# Nanobody design review: a bacterial glutaredoxin-related protein

The binder covers a surface of helices and loops on a bacterial glutaredoxin-related protein, where nonpolar side chains lie among charged and polar ones.

Target sequence: MIRIYGMSTCPDCMSVEEQVKGDSRYEVIDIGEHIRNLKEFMHLRDQSPVFDEAKRSGAVGIPCFVLEDGTVTLNPEDAGLHARPEEEGPSCSLDGKGC

Starting nanobody (VHH): QVQLQESGGGSVQPGGSLTLSCAASGYTDSITFMGWFRQAPGKENEGVAAILIKTGKLTYADSVKGRFTISRDNAKDTVYLRMNSLKPEDTAIYYCASFVLPAGSSSLMAYWGQGTQVTVSS

Modelled complex:
């Protein structure tokens, strides 16, 4: 089972939650719904180097995926999902808005 | 940016009470979550209590339910943690945190206060 840590106020988290709706291969863990879930996420965030860039930039680091083999990743494609579609093209120089 | 300033820490005897406050300033309209965390010596950082701003939903760690109350004053962008029936195991540095979704962004940002010490000793 792949675990997805996210929060309902995060657009990227809402996108992956919709993609996995009704799919028993995935478990969605909302870190805003119970402090126990937030504690689990903060432990991952404190232990894994995948969050180094998020911490540097001040980002929370969600959605976060924990694969069945224990791999922690912030890339939905590593979990068999796709990133939220861009509505206005790539952000700044490479990715459109908000770069 | 959001800046957080904590206050209200101190020393009390077991059974005592303290109220912590966390005043937010800056781009506070984009705050989606505010909460309290604590770290005791030799222990991991632990979530204590939080409020989801959009819904007003409150959540508490099991170890503090019935003793601690989180509340928010929207007019002052301030969150309070009323701590009653304090125990020695509540001794920790208490941190305020906020999650912010900046306009036009899909990434939540986290801002932390500097921490305030709470000591409960006999």
């Amino acid at each position: 089972m792949i675990r997805i840590y996210g929060m309902s106020t995060c657009p990227d988290c809402m996108s992956v939650e919709e993609q996995v709706k009704g799919d028993s291969r995935y478990e969605v863990i909302d870190i805003g719904e119970h402090i126990r879930n937030l504690k689990e996420f903060m432990h991952l965030r404190d232990q894994s180097p995948v969050f180094d860039e998020a911490k540097r930039s001040g980002a929370v680091g969600i959605p976060c995926f924990v694969l069945e083999d224990g791999t922690v990743t912030l890339n939905p494609e590593d979990a068999g999902l796709h990133a939220r579609p861009e509505e206005e093209g790539p952000s700044c120089s490479l990715d459109g808005k908000g770069c | 940016q959001v800046q957080l300033q904590e206050s209200g820490g101190g020393s009390v005897q077991p059974g005592g009470s303290l109220t912590l406050s966390c005043a937010a300033s800056g781009y506070t309209d984009s705050i989606t979550f505010m909460g309290w965390f604590r770290q005791a010596p030799g222990k991991e950082n632990e979530g204590v209590a939080a409020i989801l701003i959009k819904t007003g939903k409150l959540t508490y760690a099991d170890s503090v339910k019935g003793r601690f109350t989180i509340s928010r004053d929207n007019a002052k962008d301030t969150v309070y943690l009323r701590m009653n029936s304090l125990k020695p195991e509540d001794t920790a540095i208490y941190y305020c945190a906020s999650f912010v979704l900046p306009a036009g962004s899909s990434s939540l940002m986290a801002y932390w206060g500097q921490g305030t010490q709470v000591t409960v000793s006999s």

The surface takes in target residues from M7 to D12, I31 to R45 and S57 to I62, along with R84. Numbering is sequential along each chain and follows no antibody scheme. All structures and binding effects here are model predictions, and experiments might show something different.

Each mutant is made from the best design so far, the incumbent, and compared with it. The first incumbent is the starting nanobody, which has no reliable placement on the target.

## A50->D/L52->F/F99->W/S106->D

The thing to know about A50->D/L52->F/F99->W/S106->D is that it is predicted to weaken the interaction with the target. CDR2 and CDR3 each gain an acid and a bulkier aromatic side chain. Neither design has a trustworthy pose, so contacts cannot assign the blame, and the starting design stays.

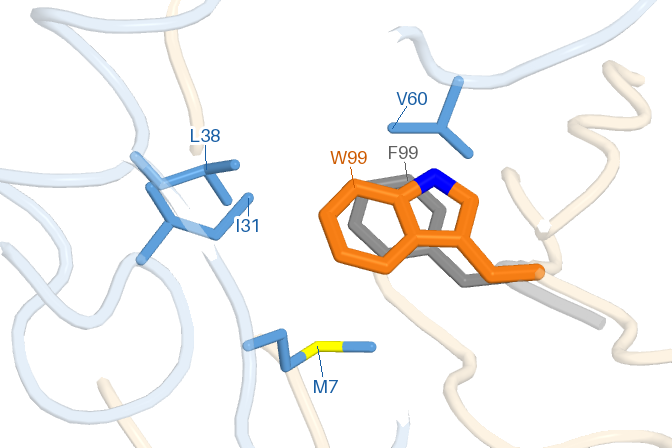
Binder change F99->W, with the old side chain in gray, the new one in orange, and target M7, I31, L38 and V60 in blue. Dashes in these pictures mark polar contacts in a single prediction; some don't hold up in repeat predictions, and the text doesn't count them.

## F99->N

In the F99->N mutant, the modelled interaction is weakened. A small polar amide replaces an aromatic ring in CDR3. The loss of nonpolar surface may be the cost, although the pose remains too uncertain to show it. The change is dropped.

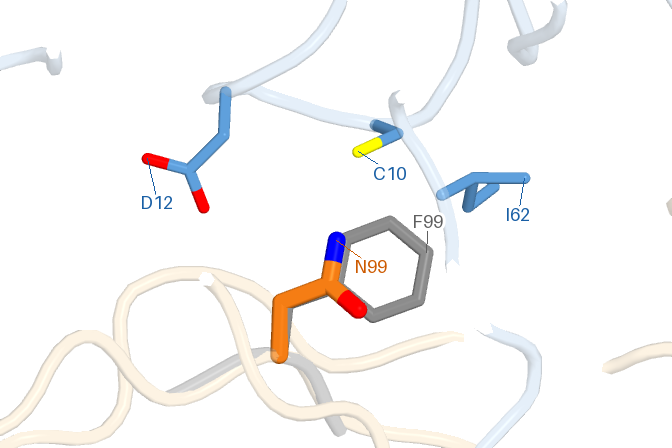
Binder change F99->N with target C10, D12 and I62, the old binder laid onto the new pose.

## K57->R

Following K57->R, the complex is predicted to be about equally stable. This CDR2 change keeps a long, positively charged side chain, which may be why it matters little. The placement is still unresolved, and the incumbent keeps its lysine.

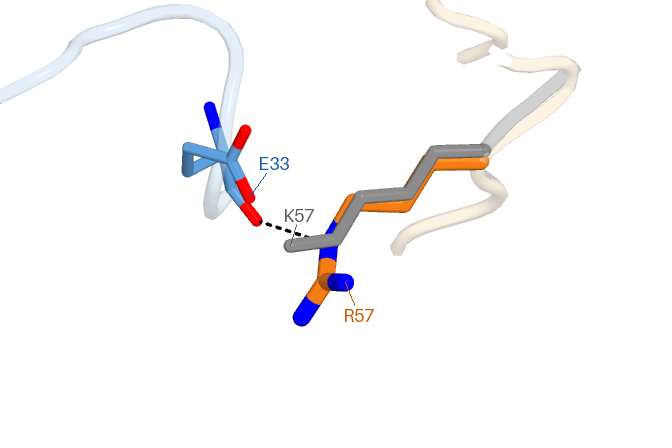
Binder change K57->R with target E33.

## F99->E

F99->E weakens the predicted interaction. Like asparagine, glutamate puts a polar group in place of the CDR3 ring, this time with a negative charge. That suggests a preference for a nonpolar residue, though there is no dependable pose to confirm it. Binder F99 stays.

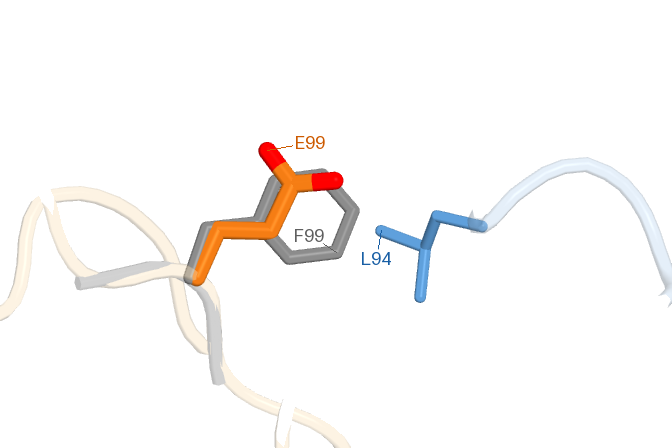
Binder change F99->E with target L94, the old binder laid onto the new pose.

## F33->V/K57->W/F99->Y/A110->Y

In the F33->V/K57->W/F99->Y/A110->Y mutant, the computed interaction is weakened. CDR1 loses a ring, CDR2 trades a charge for an indole, and CDR3 gains two tyrosines. The binder still finds no settled position, so contacts do not explain the result. None of these changes is kept.

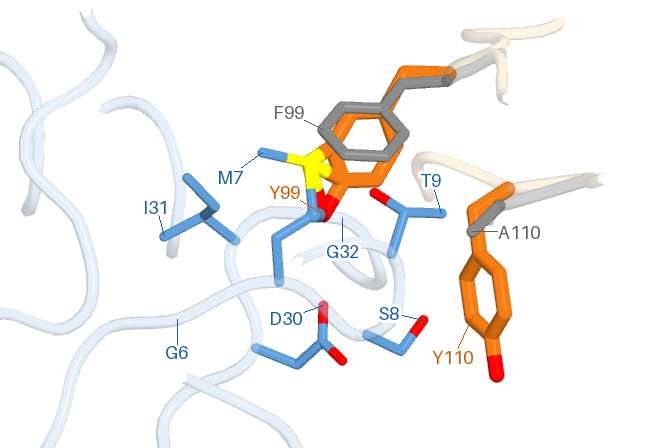
Binder changes F99->Y/A110->Y with target G6 to T9 and D30 to G32, the old binder laid onto the new pose.

## A110->L

Following A110->L, the predicted complex is more stable. The binder now has a credible pose, in which its CDR3 residue L110 rests against target V60 and forms a main-chain hydrogen bond with the backbone of target G58.

Alanine has the same backbone groups, so the likely gain is leucine's longer nonpolar side chain, which may hold this stretch of CDR3 against the target loop. This mutant becomes the incumbent.

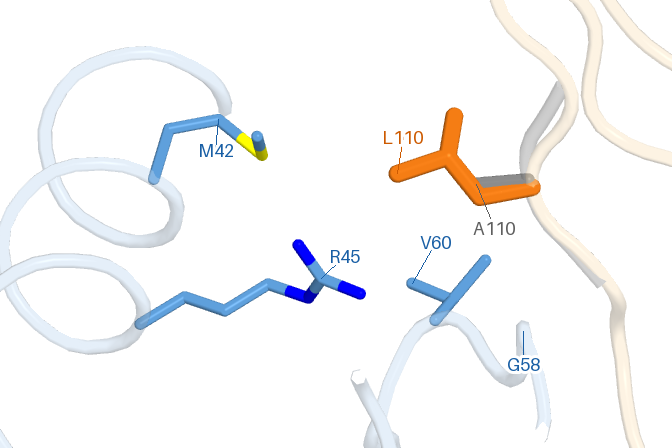
Binder change A110->L with target M42, R45, G58 and V60.

## T32->H/F33->M/S105->A/M109->R

The thing to know about T32->H/F33->M/S105->A/M109->R is that it strengthens the modelled interaction. In CDR1, H32 keeps threonine's contact with target T9 and adds a hydrogen bond to it. The flexible binder M33 touches target M7 and L38, as phenylalanine does, and also reaches G32.

In CDR3, A105 only grazes target P11, where serine has no lasting contact. Binder R109 stays against target G58, gives up methionine's contact with A59, and hydrogen-bonds to the backbone of target S57.

Elsewhere, binder F37 meets target M42, binder L52 meets target G32, and binder S106 pairs backbones with target D12, while binder F99 loses target M7 and I31. The added hydrogen bonds plausibly help, but no single change can be credited. All four pass into the new incumbent.

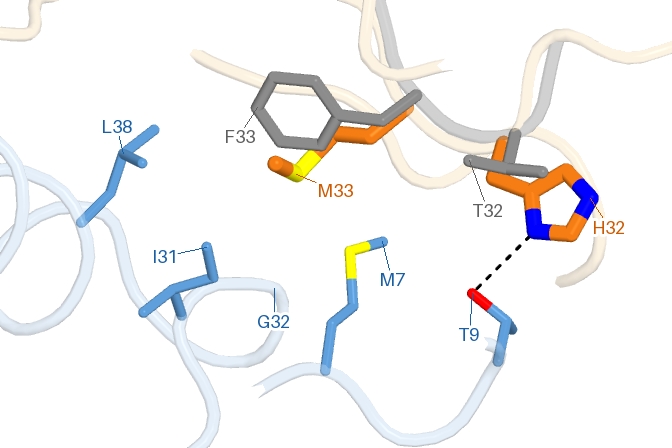
Binder changes T32->H/F33->M with target M7, T9, I31, G32 and L38.

## L101->F

In the L101->F mutant, the predicted interaction is greatly weakened. Either side chain lies against target P11, and the losses appear further along CDR3. Binder S106 loses its hydrogen bonds to target D12, and binder S107 loses its bond to the backbone of target I62. The larger, rigid ring probably displaces the loop, so a contact that survives locally can still be costly. The incumbent keeps L101.

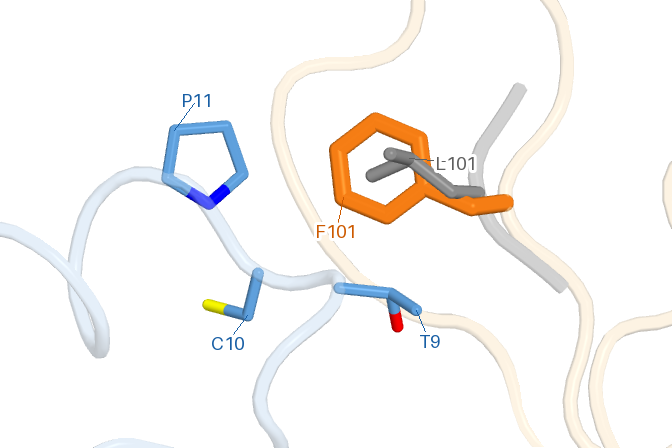
Binder change L101->F with target T9, C10 and P11.

## M33->G/T59->S/L101->F/R109->G

Following M33->G/T59->S/L101->F/R109->G, the modelled complex is far less stable, and its pose becomes unreliable. The glycines remove side chains that the incumbent uses: M33 against target M7, G32 and L38, and R109 at target S57 and G58. Serine removes a methyl group from binder T59, which sits against target H34 and I35. Since L101->F is damaging alone, the cost of the other changes is unknown. The set is discarded.

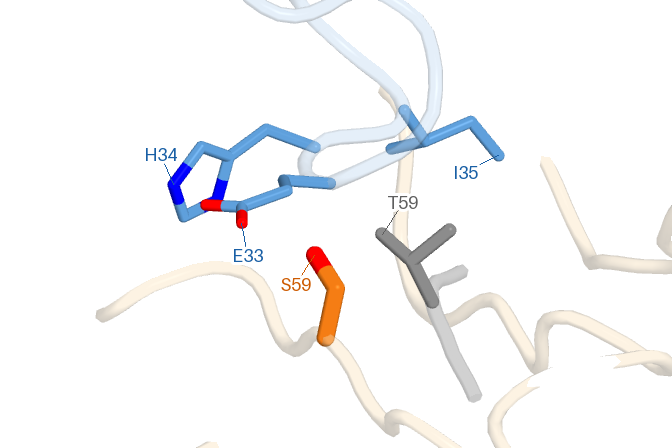
Binder change T59->S with target E33, H34 and I35.

## L58->A

L58->A is predicted to strengthen the interaction. Neither leucine nor alanine at this CDR2 position makes a persistent contact with the target, but the neighbors respond. Binder T59 gains a hydrogen bond to target H34, and binder K57 loses one to the backbone of target E33. A smaller side chain may let the loop settle differently, though this exchange does not clearly explain the gain. A58 joins the incumbent.

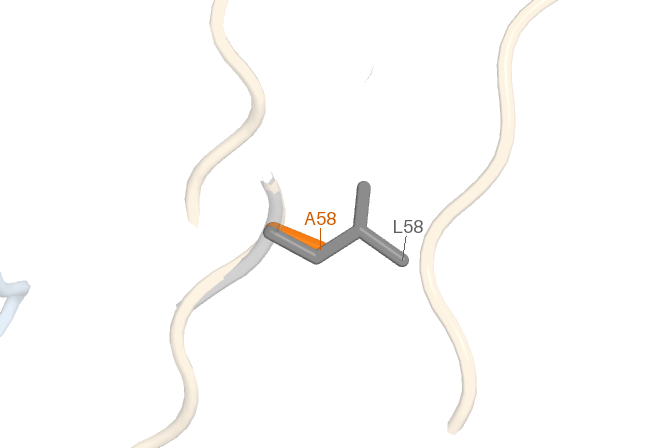
Binder change L58->A, with no target residue near enough to draw.

## S106->R

In the S106->R mutant, the computed interaction is roughly preserved. This CDR3 position keeps its backbone pairing with target D12, and serine's other hydrogen bond to D12 gives way to a salt bridge. Arginine also lies against target D12 and R84 and bonds to the R84 backbone.

However, its positive charge comes close to that of target R84, and binder L108 loses contact with target I62. These effects may cancel. The incumbent retains S106.

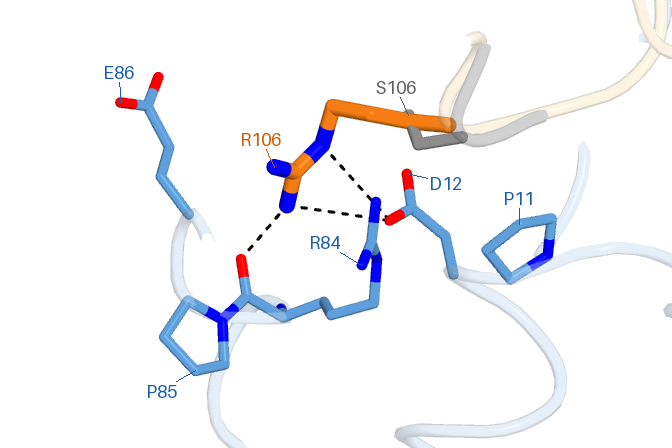
Binder change S106->R with target P11, D12, R84, P85 and E86.

## A103->P/S107->T

Following A103->P/S107->T, the complex is expected to be about as stable as before. CDR3 position 103 makes no sustained target contact as either residue. Binder T107 keeps a hydroxyl and, like serine, bonds to the backbone of target I62. A salt bridge appears between binder E46 and target K39, while binder L108 loses target C10. With no clear net benefit, neither change is kept.

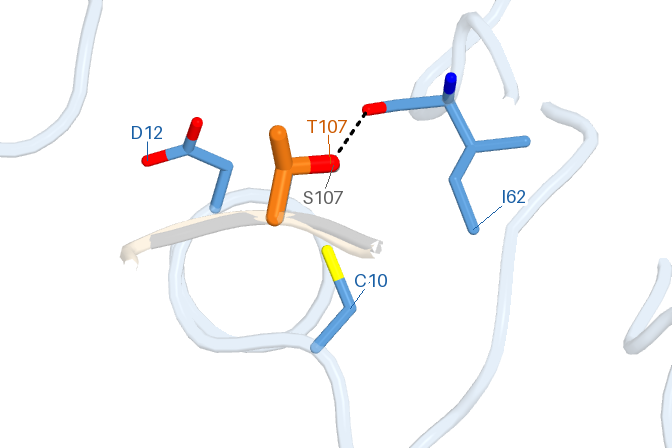
Binder change S107->T with target C10, D12 and I62.

## S106->I/L110->F

The thing to know about S106->I/L110->F is that it sharply weakens the predicted interaction, leaving no dependable pose. In the incumbent, S106 hydrogen-bonds to target D12, while L110 fits against target M42 and V60 and pairs backbones with G58. Isoleucine offers the acid no polar side chain, unlike serine or arginine, and phenylalanine may be too bulky for leucine's place. Either could be responsible, and both are dropped.

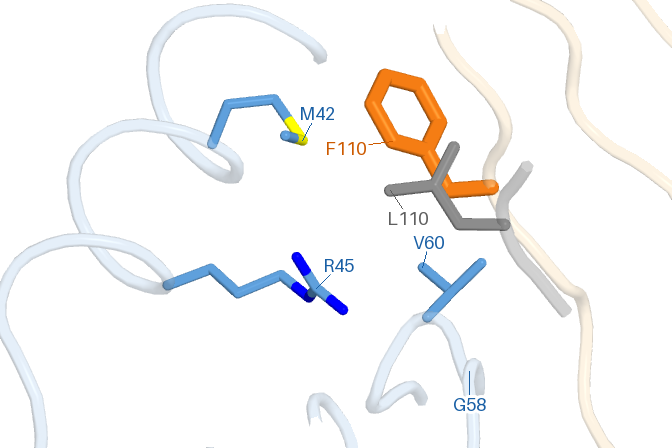
Binder change L110->F with target M42, R45, G58 and V60.

## T59->S/L110->P

In the T59->S/L110->P mutant, the modelled interaction is severely weakened, and the binder can no longer be placed with confidence. Proline lacks an amide hydrogen and restricts the main chain, so it could disrupt the pairing of binder position 110 with target G58. Serine may also loosen the packing of binder position 59 against target H34 and I35. Neither change is tested alone, and the incumbent stands.

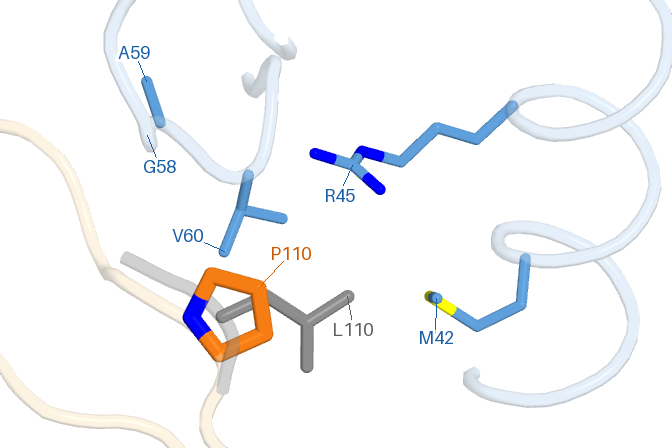
Binder change L110->P with target M42, R45, G58, A59 and V60.

## F99->Q

Following F99->Q, the predicted complex is much less stable. In the incumbent, F99 covers target L38 and V60, whereas the mutant has no convincing pose. Together with the asparagine and glutamate results, this suggests that a polar side chain cannot replace the ring on this nonpolar patch. Binder F99 is retained.

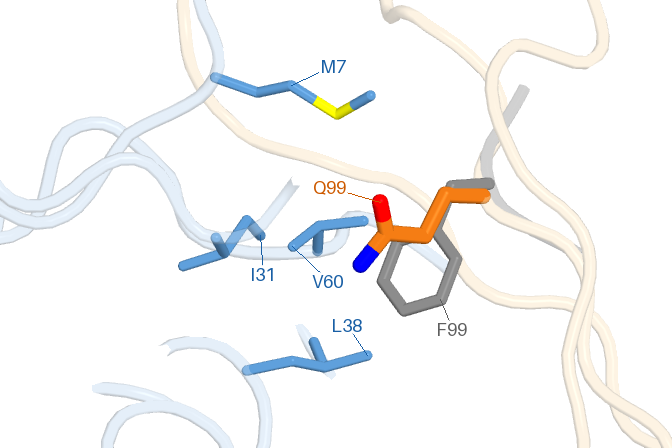
Binder change F99->Q with target M7, I31, L38 and V60, the mutant laid onto the earlier design's pose.

## M34->V/L110->I

M34->V/L110->I strengthens the computed interaction. Binder I110 keeps the backbone bond to target G58 and the contact with V60, though not leucine's contact with M42. CDR1 position 34 has no steady target contact before or after, so any effect there is probably indirect.

Binder M33 registers a gain in contact with target L38, and binder K57 recovers its bond to the target E33 backbone. Binder T59 loses its hydrogen bond to target H34, and binder L108 loses target C10. These mixed shifts do not reveal which change helps. Both are carried forward.

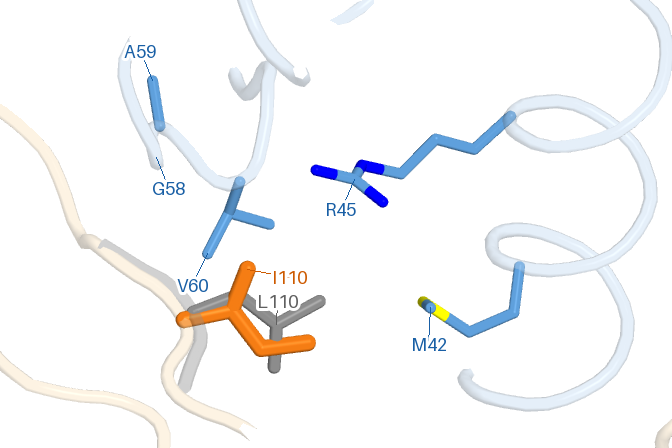
Binder change L110->I with target M42, R45, G58, A59 and V60.

## The resulting design

The best design overall carries T32->H/F33->M/M34->V/L58->A/S105->A/M109->R/A110->I relative to the start. It is predicted to bind far better than the starting nanobody, and its interface is modelled with confidence.

Final sequence: QVQLQESGGGSVQPGGSLTLSCAASGYTDSIHMVGWFRQAPGKENEGVAAILIKTGKATYADSVKGRFTISRDNAKDTVYLRMNSLKPEDTAIYYCASFVLPAGASSLRIYWGQGTQVTVSS

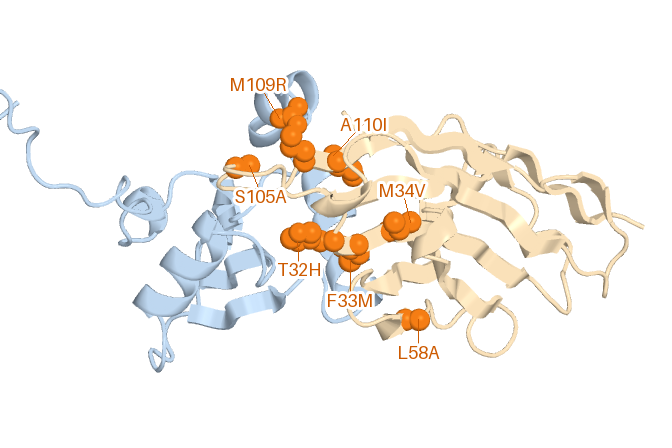
The whole final complex, with the target in pale blue, the binder in pale orange, and side chains that differ from the start as orange spheres.

## What this target wants from a binder

The predictions favor nonpolar cover over target M7, L38, M42 and V60. Binder M33, F99, L108 and I110 supply it, helped by framework F37 and W112. The clearest preferences are phenylalanine over polar residues at binder position 99, a branched aliphatic residue such as leucine or isoleucine at 110, and leucine over phenylalanine at 101.

They also favor a CDR3 that hydrogen-bonds to the target's main chain. Binder S106, S107, L108, R109 and I110 engage target D12, I62, V60, S57 and G58, respectively. Serine or arginine suits binder position 106, and serine or threonine appears to suit 107.

Around this core, binder H32 bonds to target T9, binder K57 pairs with target E33, binder T59 lies against target H34 and I35, and binder E44 bonds to target H43. Alanine is favored over leucine at binder position 58, despite having no steady contact.

The predictions argue against polar side chains at binder position 99 and a bulky ring at 101. Aromatics or proline at 110, isoleucine or aspartate at 106, serine at 59 and glycine at 33 or 109 also deserve caution, although each appears only alongside other changes.